Client: A methionine sits on a strand at this site, just past two consecutive prolines. The target is an Actinomycetes phage tail assembly protein, or possibly one domain of it: MAENIEVEPLGEHDYLVRARYPEGVAESRFRAGPNLLEQLGASPADEQRLVEHSASYLLAHQPVIDLPPMVDLEDLAAVYDGYLAEMRKAMTGP

The starting binder is an antibody Fv: VH: EVTLKESGPALVKPTQTLTLTCTFSGFSLSYPMNLVGWIRQPPGKALEWLANILENDKKHYNPSLKNRLTISKDTSKNQVVLTMTNMDPVDTATYYCARGWLTQISVWGQGTMVTVSS VL: DIQMTQSPSSLSASVGDRVTITCLASEDIDYKLAWYQQKPGKAPKLLIYAADVLESGVPSRFSGSGSGTDYTLTISSLQPEDFATYYCQQSGSYPRTFGGGTKVEIK

The predicted pose of the binder on its target:
């Protein structure tokens, strides 16, 4: 029953995130800025994985249906003090 | 269904302080990236953004209003309050509260007309 | 502050016409642009966000496009209920700013 998150690239730094729940799918557009990858010591090849972890971060704190329709990852970093630390932890794995 | 309703005085005298309350339902201001903001519209004129407050209590204000604005929330009452000091006849407008995200306003209240006059 | 220059300020059109409204931002706002519709005596209503994403329940005759500083709202076939004032708003920086509005009137 856990949320099922799919991420589809839409073009440079833009991603469509689909989060599945029993009655449907919530969709959101995520933007991953290049400055955030540098801040995390990550490469451009890690960008989609960063989007996946960021979506999980948001969904841990709210119902899937209430996922924001548009998310800029730099806004998450600017607004939430714990976000960068969690992303650094998530991105250091294999 | 998300709803927002503005309440406060319809008439304010110059120099007085305006206090407006937004009471909302259908969403939680405790969820990440949610915000409530205030926008005003003088009769026959364009919209002007005033302030917003996020679920984590971060606040942004229109600097053109020279620190006349204060925004606060009471999440237990589903309320956001805007205070605007030193009112002037040019501040006569319809005041809207609205729910949205950092990127867009999704739902507007019906608005409340505030007239500033002697 | 980012200034939004919206044009035209007003236009007259007939039912069925294709209508185009533009907003020019004074700085790059990186697709962070929303469009609102406002009918007389009513609150604004969200039509489009992220420059080109249609809000749920909004008819498909509305579309948005643009990037950088130049953005466009298009109504492909104007309907009687579309006669209103339209506003763009940028969310690329604080303070948030609106365009001056475009009043769409029936001919």
């Amino acid at each position: 029953m856990a949320e099922n998150i799919e991420v589809e690239p839409l073009g440079e730094h833009d991603y469509l995130v689909r989060a599945r729940y029993p009655e449907g799918v919530a969709e959101s557009r995520f933007r991953a800025g290049p400055n955030l990858l540098e801040q995390l010591g990550a490469s451009p090849a890690d960008e989609q994985r960063l989007v996946e972890h960021s979506a999980s971060y948001l969904l841990a704190h709210q119902p899937v249906i209430d996922l924001p329709p548009m998310v800029d990852l730099e806004d998450l970093a600017a607004v939430y003090d714990g976000y960068l630390a969690e992303m650094r932890k998530a991105m250091t794995g294999p | 269904e998300v709803t927002l309703k503005e309440s406060g005085p319809a008439l304010v005298k110059p120099t007085q302080t305006l206090t407006l309350t937004c009471t909302f339902s259908g969403f939680s201001l405790s969820y990440p990236m949610n915000l409530v903001g205030w926008i005003r519209q003088p009769p026959g004129k364009a919209l002007e953004w005033l302030a917003n407050i996020l679920e984590n209590d971060k606040k942004h204000y229109n600097p053109s209003l020279k620190n006349r604005l204060t925004i606060s929330k009471d999440t237990s009452k589903n309320q956001v309050v805007l205070t605007m000091t030193n009112m002037d006849p040019v501040d006569t407008a319809t005041y809207y509260c609205a729910r949205g995200w950092l990127t867009q306003i999704s739902v507007w209240g019906q608005g409340t007309m505030v007239t500033v006059s002697s | 502050d980012i200034q939004m220059t919206q044009s035209p300020s007003s236009l007259s059109a007939s039912v069925g016409d294709r209508v185009t409204i533009t907003c020019l931002a004074s700085e790059d706002i990186d697709y962070k642009l929303a469009w609102y519709q406002q009918k007389p005596g009513k609150a604004p209503k969200l039509l489009i966000y992220a420059a080109d994403v249609l809000e749920s329940g909004v008819p498909s005759r509305f579309s948005g496009s643009g990037s950088g500083t130049d953005y466009t709202l298009t109504i492909s076939s104007l309907q009687p209920e579309d006669f209103a004032t339209y506003y763009c708003q940028q969310s690329g920086s604080y303070p948030r700013t609106f365009g001056g509005g475009t009043k769409v009137e029936i001919k």

Consultant: Every structure and outcome here comes from computational modelling of the interface, and none from experiment. Binder residues carry HC or LC for heavy or light chain, and the rest belong to the target. Numbering runs sequentially along each chain.

Client: HC Met33, in CDR-H1, nestles among Leu58, Pro68, Val71, Leu76 and Tyr80. HC His60 has no steady contact, and LC Lys32 pairs with Asp72. What does HC p.Met33Gly/HC p.His60Asn/LC p.Lys32Arg do?

Consultant: It scores below the starting design, which remains the baseline. The arginine pairs with Asp72 and Asp75, but glycine keeps only a backbone hydrogen bond to Tyr80. Removing methionine from that hydrophobic patch is the likeliest cost, though no substitution is isolated.

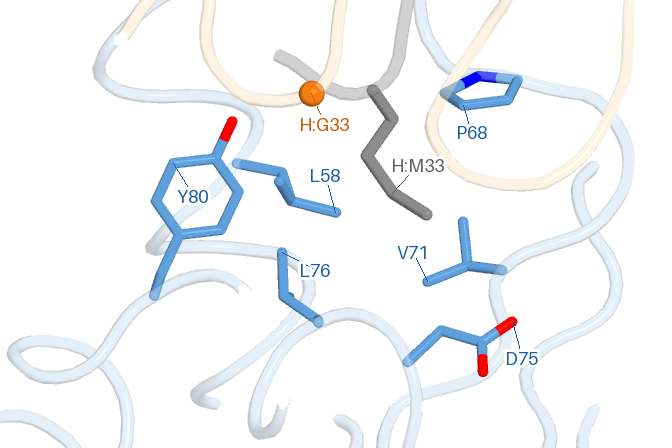
HC p.Met33Gly near Leu58, Pro68 and Tyr80, with the old side chain gray, the new one orange and target residues blue. The close-ups each come from a single predicted structure, whose polar contacts are dashed; the text counts only contacts that most of the models share.

Client: HC Glu55, in CDR-H2, rests against Tyr80 and hydrogen-bonds to it. What about HC p.Glu55Tyr?

Consultant: That is predicted to be deleterious. The new tyrosine bonds to the Val79 backbone instead, suggesting that a carboxylate is the better partner for Tyr80.

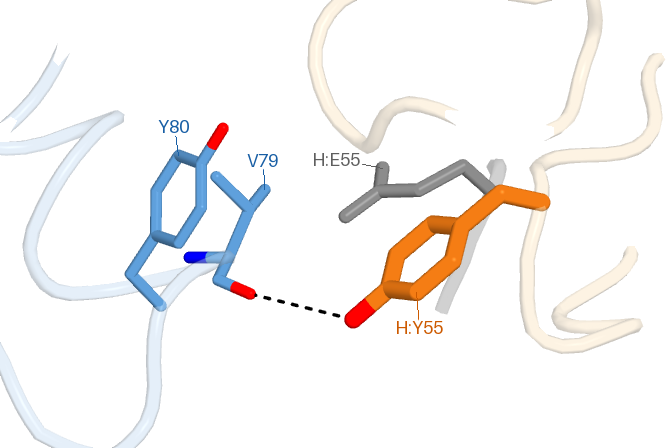
HC p.Glu55Tyr beside Val79 and Tyr80.

Client: HC Thr103 in CDR-H3 and LC Ala50 in CDR-L2 both touch Met70. How does HC p.Thr103Leu/LC p.Ala50Glu fare?

Consultant: It scores below the baseline. Both positions still touch Met70, and the glutamate forms a salt bridge with Arg31. Placing a charge against methionine may cost more than that bridge returns.

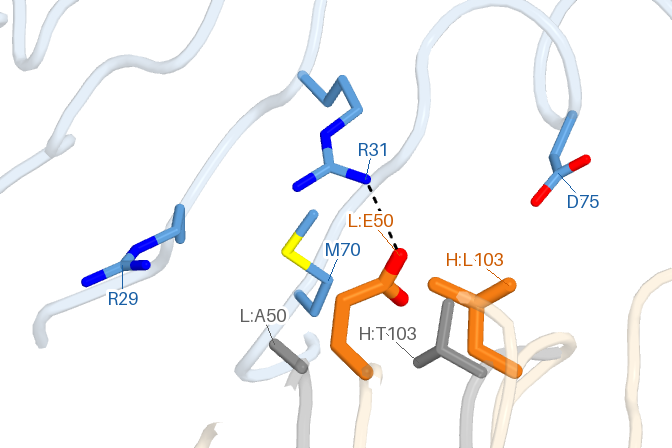
HC p.Thr103Leu/LC p.Ala50Glu with Arg29, Arg31, Met70 and Asp75.

Client: And LC p.Tyr49Val, where a framework tyrosine covers Pro69 and Met70?

Consultant: It is predicted to be neutral and is not kept. Valine reaches only Pro69, but new bonds from HC Arg99 and HC Trp101 to Asp66 may compensate.

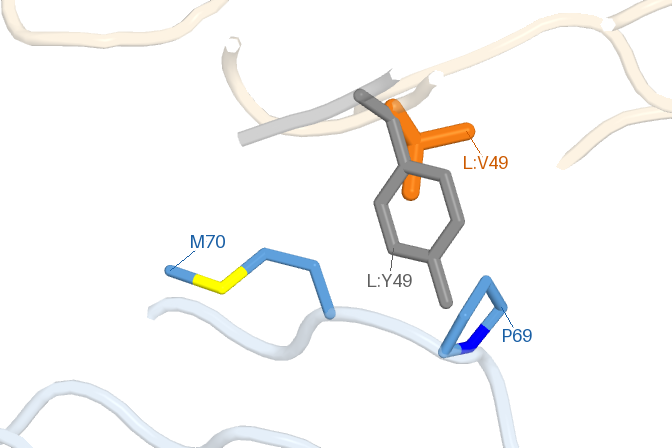
LC p.Tyr49Val beside Pro69 and Met70.

Client: HC Pro32 lies against His61 and Gln62, and HC Glu55 bonds to Tyr80. What comes of HC p.Pro32Phe/HC p.Glu55Asp?

Consultant: This design scores above the baseline and replaces it. Phenylalanine meets Tyr57, Leu58, His61 and Tyr80, while aspartate preserves the hydrogen bond. The ring's fit to this largely aromatic surface probably helps, but the two substitutions cannot be separated.

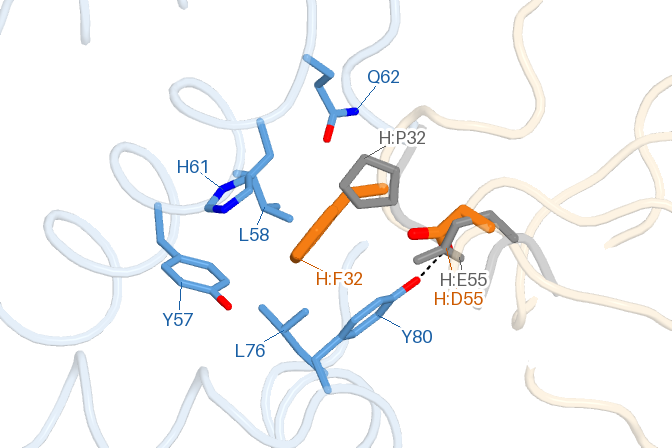
HC p.Pro32Phe/HC p.Glu55Asp with Tyr57, Leu58, His61 and Tyr80.

Client: HC Leu54 grazes Val79 and Tyr80, and LC Tyr31, in CDR-L1, leans on Arg31. What about HC p.Leu54Asp/LC p.Tyr31His?

Consultant: The pair scores far below the baseline. Neither new residue holds a steady contact, and HC Asn56 lets go of Val79 and Tyr80. Lost packing on either chain could be responsible.

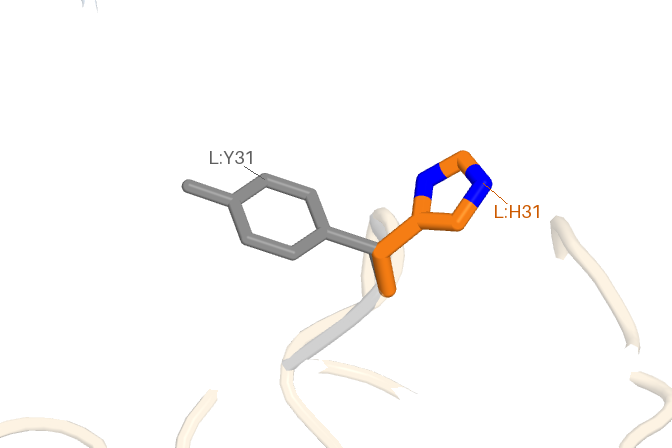
LC p.Tyr31His, with the old binder overlaid on the new pose and no target residue near enough to draw.

Client: Suppose that tyrosine on Arg31 changes alone, as LC p.Tyr31Arg?

Consultant: It scores about level, so tyrosine stays. The arginine still lies against Arg31 and gains a salt bridge to Glu12, which may offset the repulsion between neighboring positive charges.

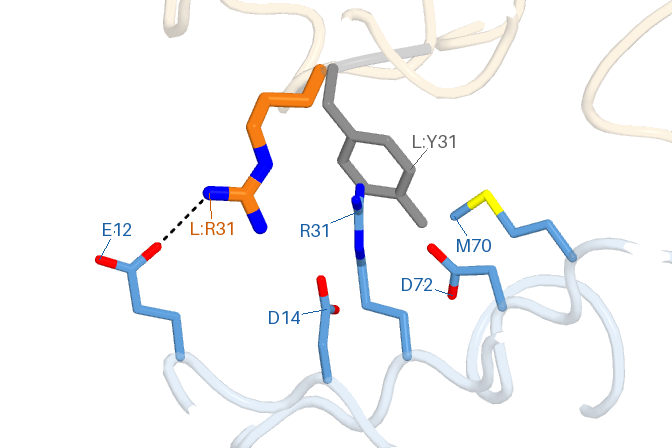
LC p.Tyr31Arg with Glu12, Arg31, Met70 and Asp72.

Client: What does HC p.Thr103Leu do by itself, at the threonine touching Met70?

Consultant: It is predicted to be beneficial and joins the baseline. Leucine also touches Met70, and its larger nonpolar surface probably suits methionine better. This points to LC p.Ala50Glu as the earlier liability, although the baseline has since changed.

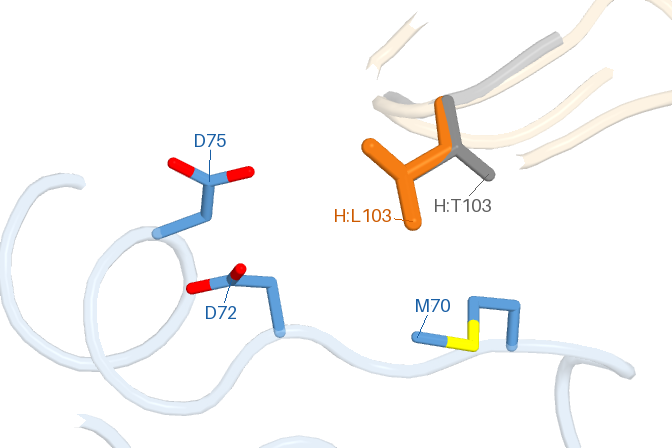
HC p.Thr103Leu with Met70, Asp72 and Asp75.

Client: LC Tyr31 now contacts Arg31 and Met70 and hydrogen-bonds to Asp72. How about LC p.Tyr31Lys?

Consultant: That scores below the baseline. Lysine retains only the Arg31 contact, and LC Tyr49 loses Met70. Unlike arginine, it finds no salt bridge, which may leave its charge uncompensated.

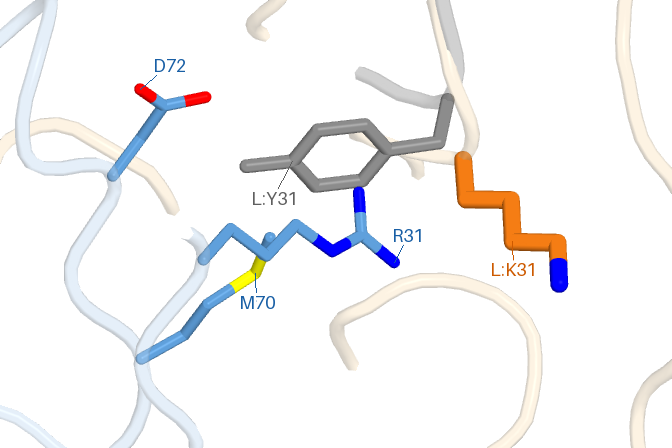
LC p.Tyr31Lys with Arg31, Met70 and Asp72.

Client: Take that same tyrosine, HC Asp55 bonded to Tyr80, and LC Val53 brushing Arg29. What follows from HC p.Asp55Tyr/LC p.Tyr31Glu/LC p.Val53Ala?

Consultant: The combination is predicted to be strongly deleterious. Glutamate pairs with Arg31, but the old side chains' hydrogen bonds to Tyr80 and Asp72 disappear, and alanine has no steady contact. One salt bridge apparently cannot cover those losses.

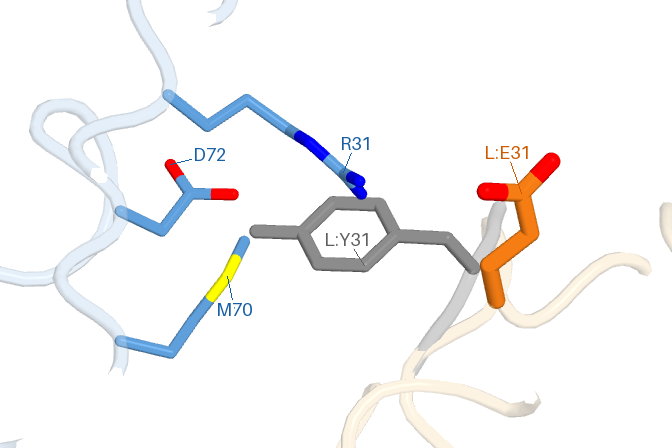
LC p.Tyr31Glu with Arg31, Met70 and Asp72.

Client: HC Leu54 currently rests on Tyr80. What about HC p.Leu54His?

Consultant: It scores below the baseline. Histidine only skims Val79 and Tyr80, so it probably supplies less nonpolar packing here.

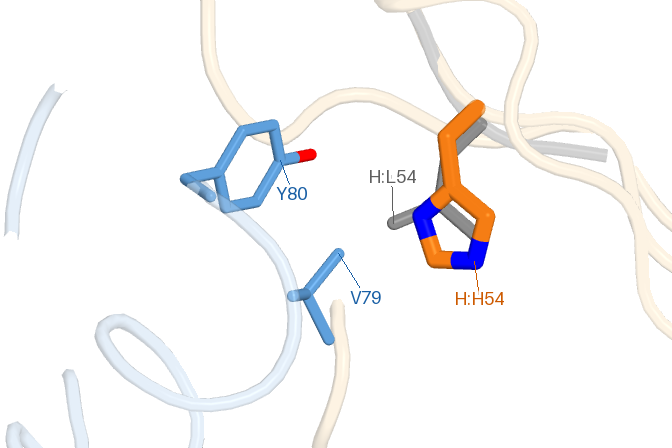
HC p.Leu54His beside Val79 and Tyr80.

Client: LC Asp52 and LC Val53, in CDR-L2, hardly reach Arg29. What if they change along with that leucine, in HC p.Leu54His/LC p.Asp52Glu/LC p.Val53Phe?

Consultant: This scores above the baseline, and all three are carried forward. Phenylalanine lies against Arg29 and Met70, histidine settles on Val79, and glutamate has no steady partner. HC Phe32 and HC Asn34 gain hydrogen bonds to His61 and Asp66 respectively, while HC Met33 loses Tyr80. Since histidine alone is deleterious, the new ring is the likeliest contributor, though it is not isolated.

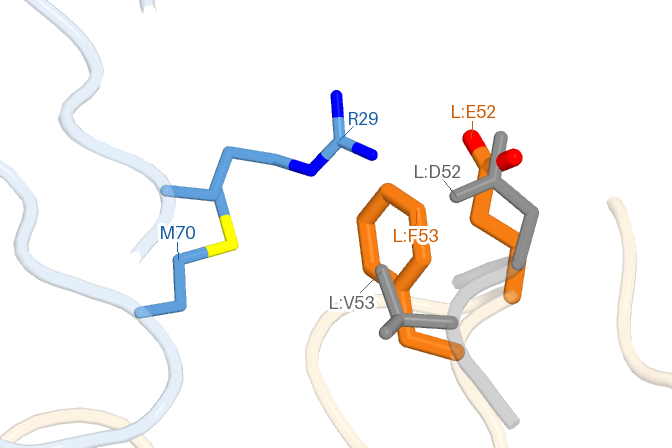
LC p.Val53Phe/LC p.Asp52Glu with Arg29 and Met70.

Client: On this baseline, LC Tyr31 still engages Arg31, Met70 and Asp72. How does LC p.Tyr31Lys fare here?

Consultant: It scores far below. Lysine scarcely reaches Arg31, and LC Phe53 loses Met70. The tyrosine may therefore help hold neighboring rings against the methionine.

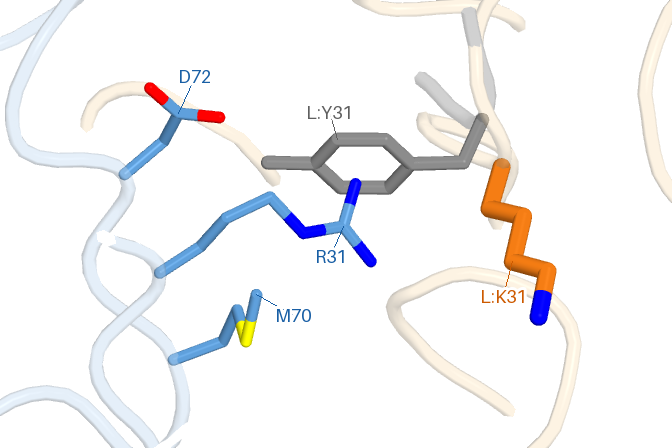
LC p.Tyr31Lys near Arg31, Met70 and Asp72.

Client: HC Leu103 touches Met70, and LC Phe53 touches both Met70 and Arg29. What about reverting them with HC p.Leu103Thr/LC p.Phe53Val?

Consultant: That is predicted to be strongly deleterious. Threonine sits against Asp75, and valine only brushes Arg29. Neither covers Met70, which plausibly explains the drop.

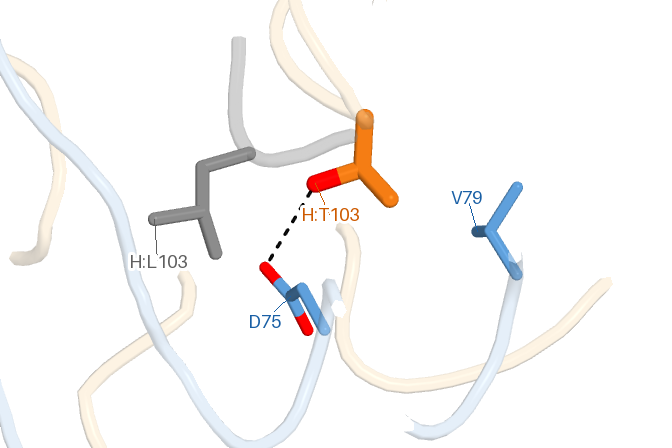
HC p.Leu103Thr near Asp75 and Val79, with the old binder overlaid on the new pose.

Client: And HC p.Leu103Val/LC p.Tyr31Ser, changing the leucine on Met70 and the tyrosine spanning Arg31, Met70 and Asp72?

Consultant: The design scores far below the baseline. Valine contacts Asp75 instead, and serine finds no lasting contact. Both seem too short to reach Met70, so hydrophobicity alone may not suffice at HC position 103.

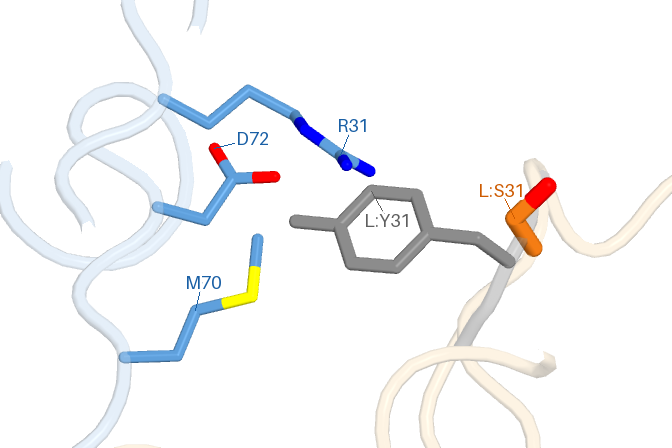
LC p.Tyr31Ser with Arg31, Met70 and Asp72.

Client: HC Arg99, in CDR-H3, forms a salt bridge with Asp66, while LC Phe53 covers Arg29 and Met70. What does HC p.Arg99Gly/LC p.Phe53Ser do?

Consultant: It is predicted to be strongly deleterious. The complex cannot be modelled reliably, so there are no new contacts to explain the result. Losing the bridge, the ring or both may be the cause.

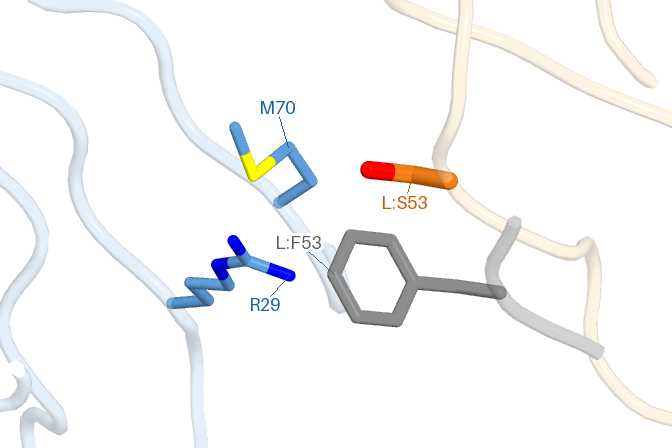
LC p.Phe53Ser with Arg29 and Met70.

Client: What about HC p.Leu103Asn/LC p.Phe53Met, at the leucine and phenylalanine that share Met70?

Consultant: This scores far below the baseline. Asparagine hydrogen-bonds to Asp75, and the new methionine only grazes Arg29. Salt bridges to Arg29 and Arg31 appear elsewhere, but seemingly cannot replace the packing around Met70.

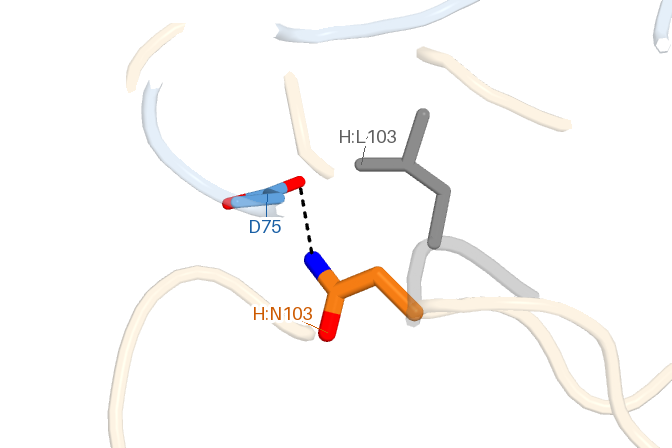
HC p.Leu103Asn beside Asp75, with the old binder overlaid on the new pose.

Client: Which design comes out best overall?

Consultant: The one carrying HC p.Pro32Phe/HC p.Leu54His/HC p.Glu55Asp/HC p.Thr103Leu/LC p.Asp52Glu/LC p.Val53Phe. It scores far above the start, and its interface is predicted with confidence. Its sequence is: VH: EVTLKESGPALVKPTQTLTLTCTFSGFSLSYFMNLVGWIRQPPGKALEWLANIHDNDKKHYNPSLKNRLTISKDTSKNQVVLTMTNMDPVDTATYYCARGWLLQISVWGQGTMVTVSS VL: DIQMTQSPSSLSASVGDRVTITCLASEDIDYKLAWYQQKPGKAPKLLIYAAEFLESGVPSRFSGSGSGTDYTLTISSLQPEDFATYYCQQSGSYPRTFGGGTKVEIK

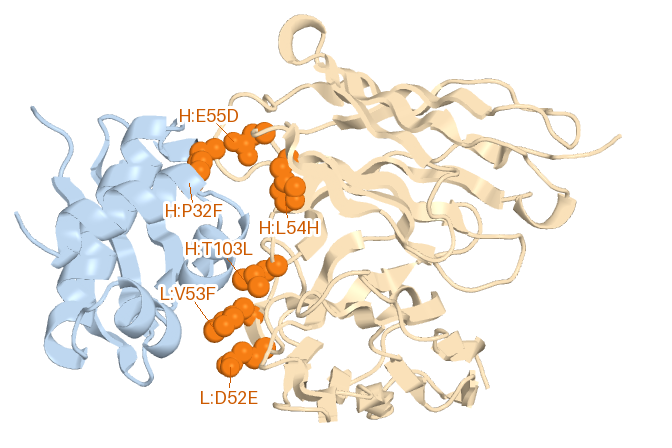
The whole final complex, with the target pale blue, the binder pale orange and side chains that differ from the start as orange spheres.

Client: So what does this target want from a binder?

Consultant: The predictions favor surrounding Met70 with sizeable nonpolar or aromatic side chains: HC Leu103, LC Phe53 and LC Tyr31, which also hydrogen-bonds to Asp72. LC Tyr49 joins them but appears more replaceable. Against the helices, they favor an aromatic ring at HC position 32, a long hydrophobic side chain at HC position 33, and an acid at HC position 55 to bond with Tyr80. HC Arg99 and LC Lys32 supply positive partners for the target's aspartates.

They disfavor short or polar replacements at HC position 103 and LC position 53, glycine at HC position 33, tyrosine at HC position 55, lysine at LC position 31, and probably glutamate at LC position 50. Several of those preferences rest on combined substitutions, but giving up packing for an extra salt bridge repeatedly fails to improve predicted binding.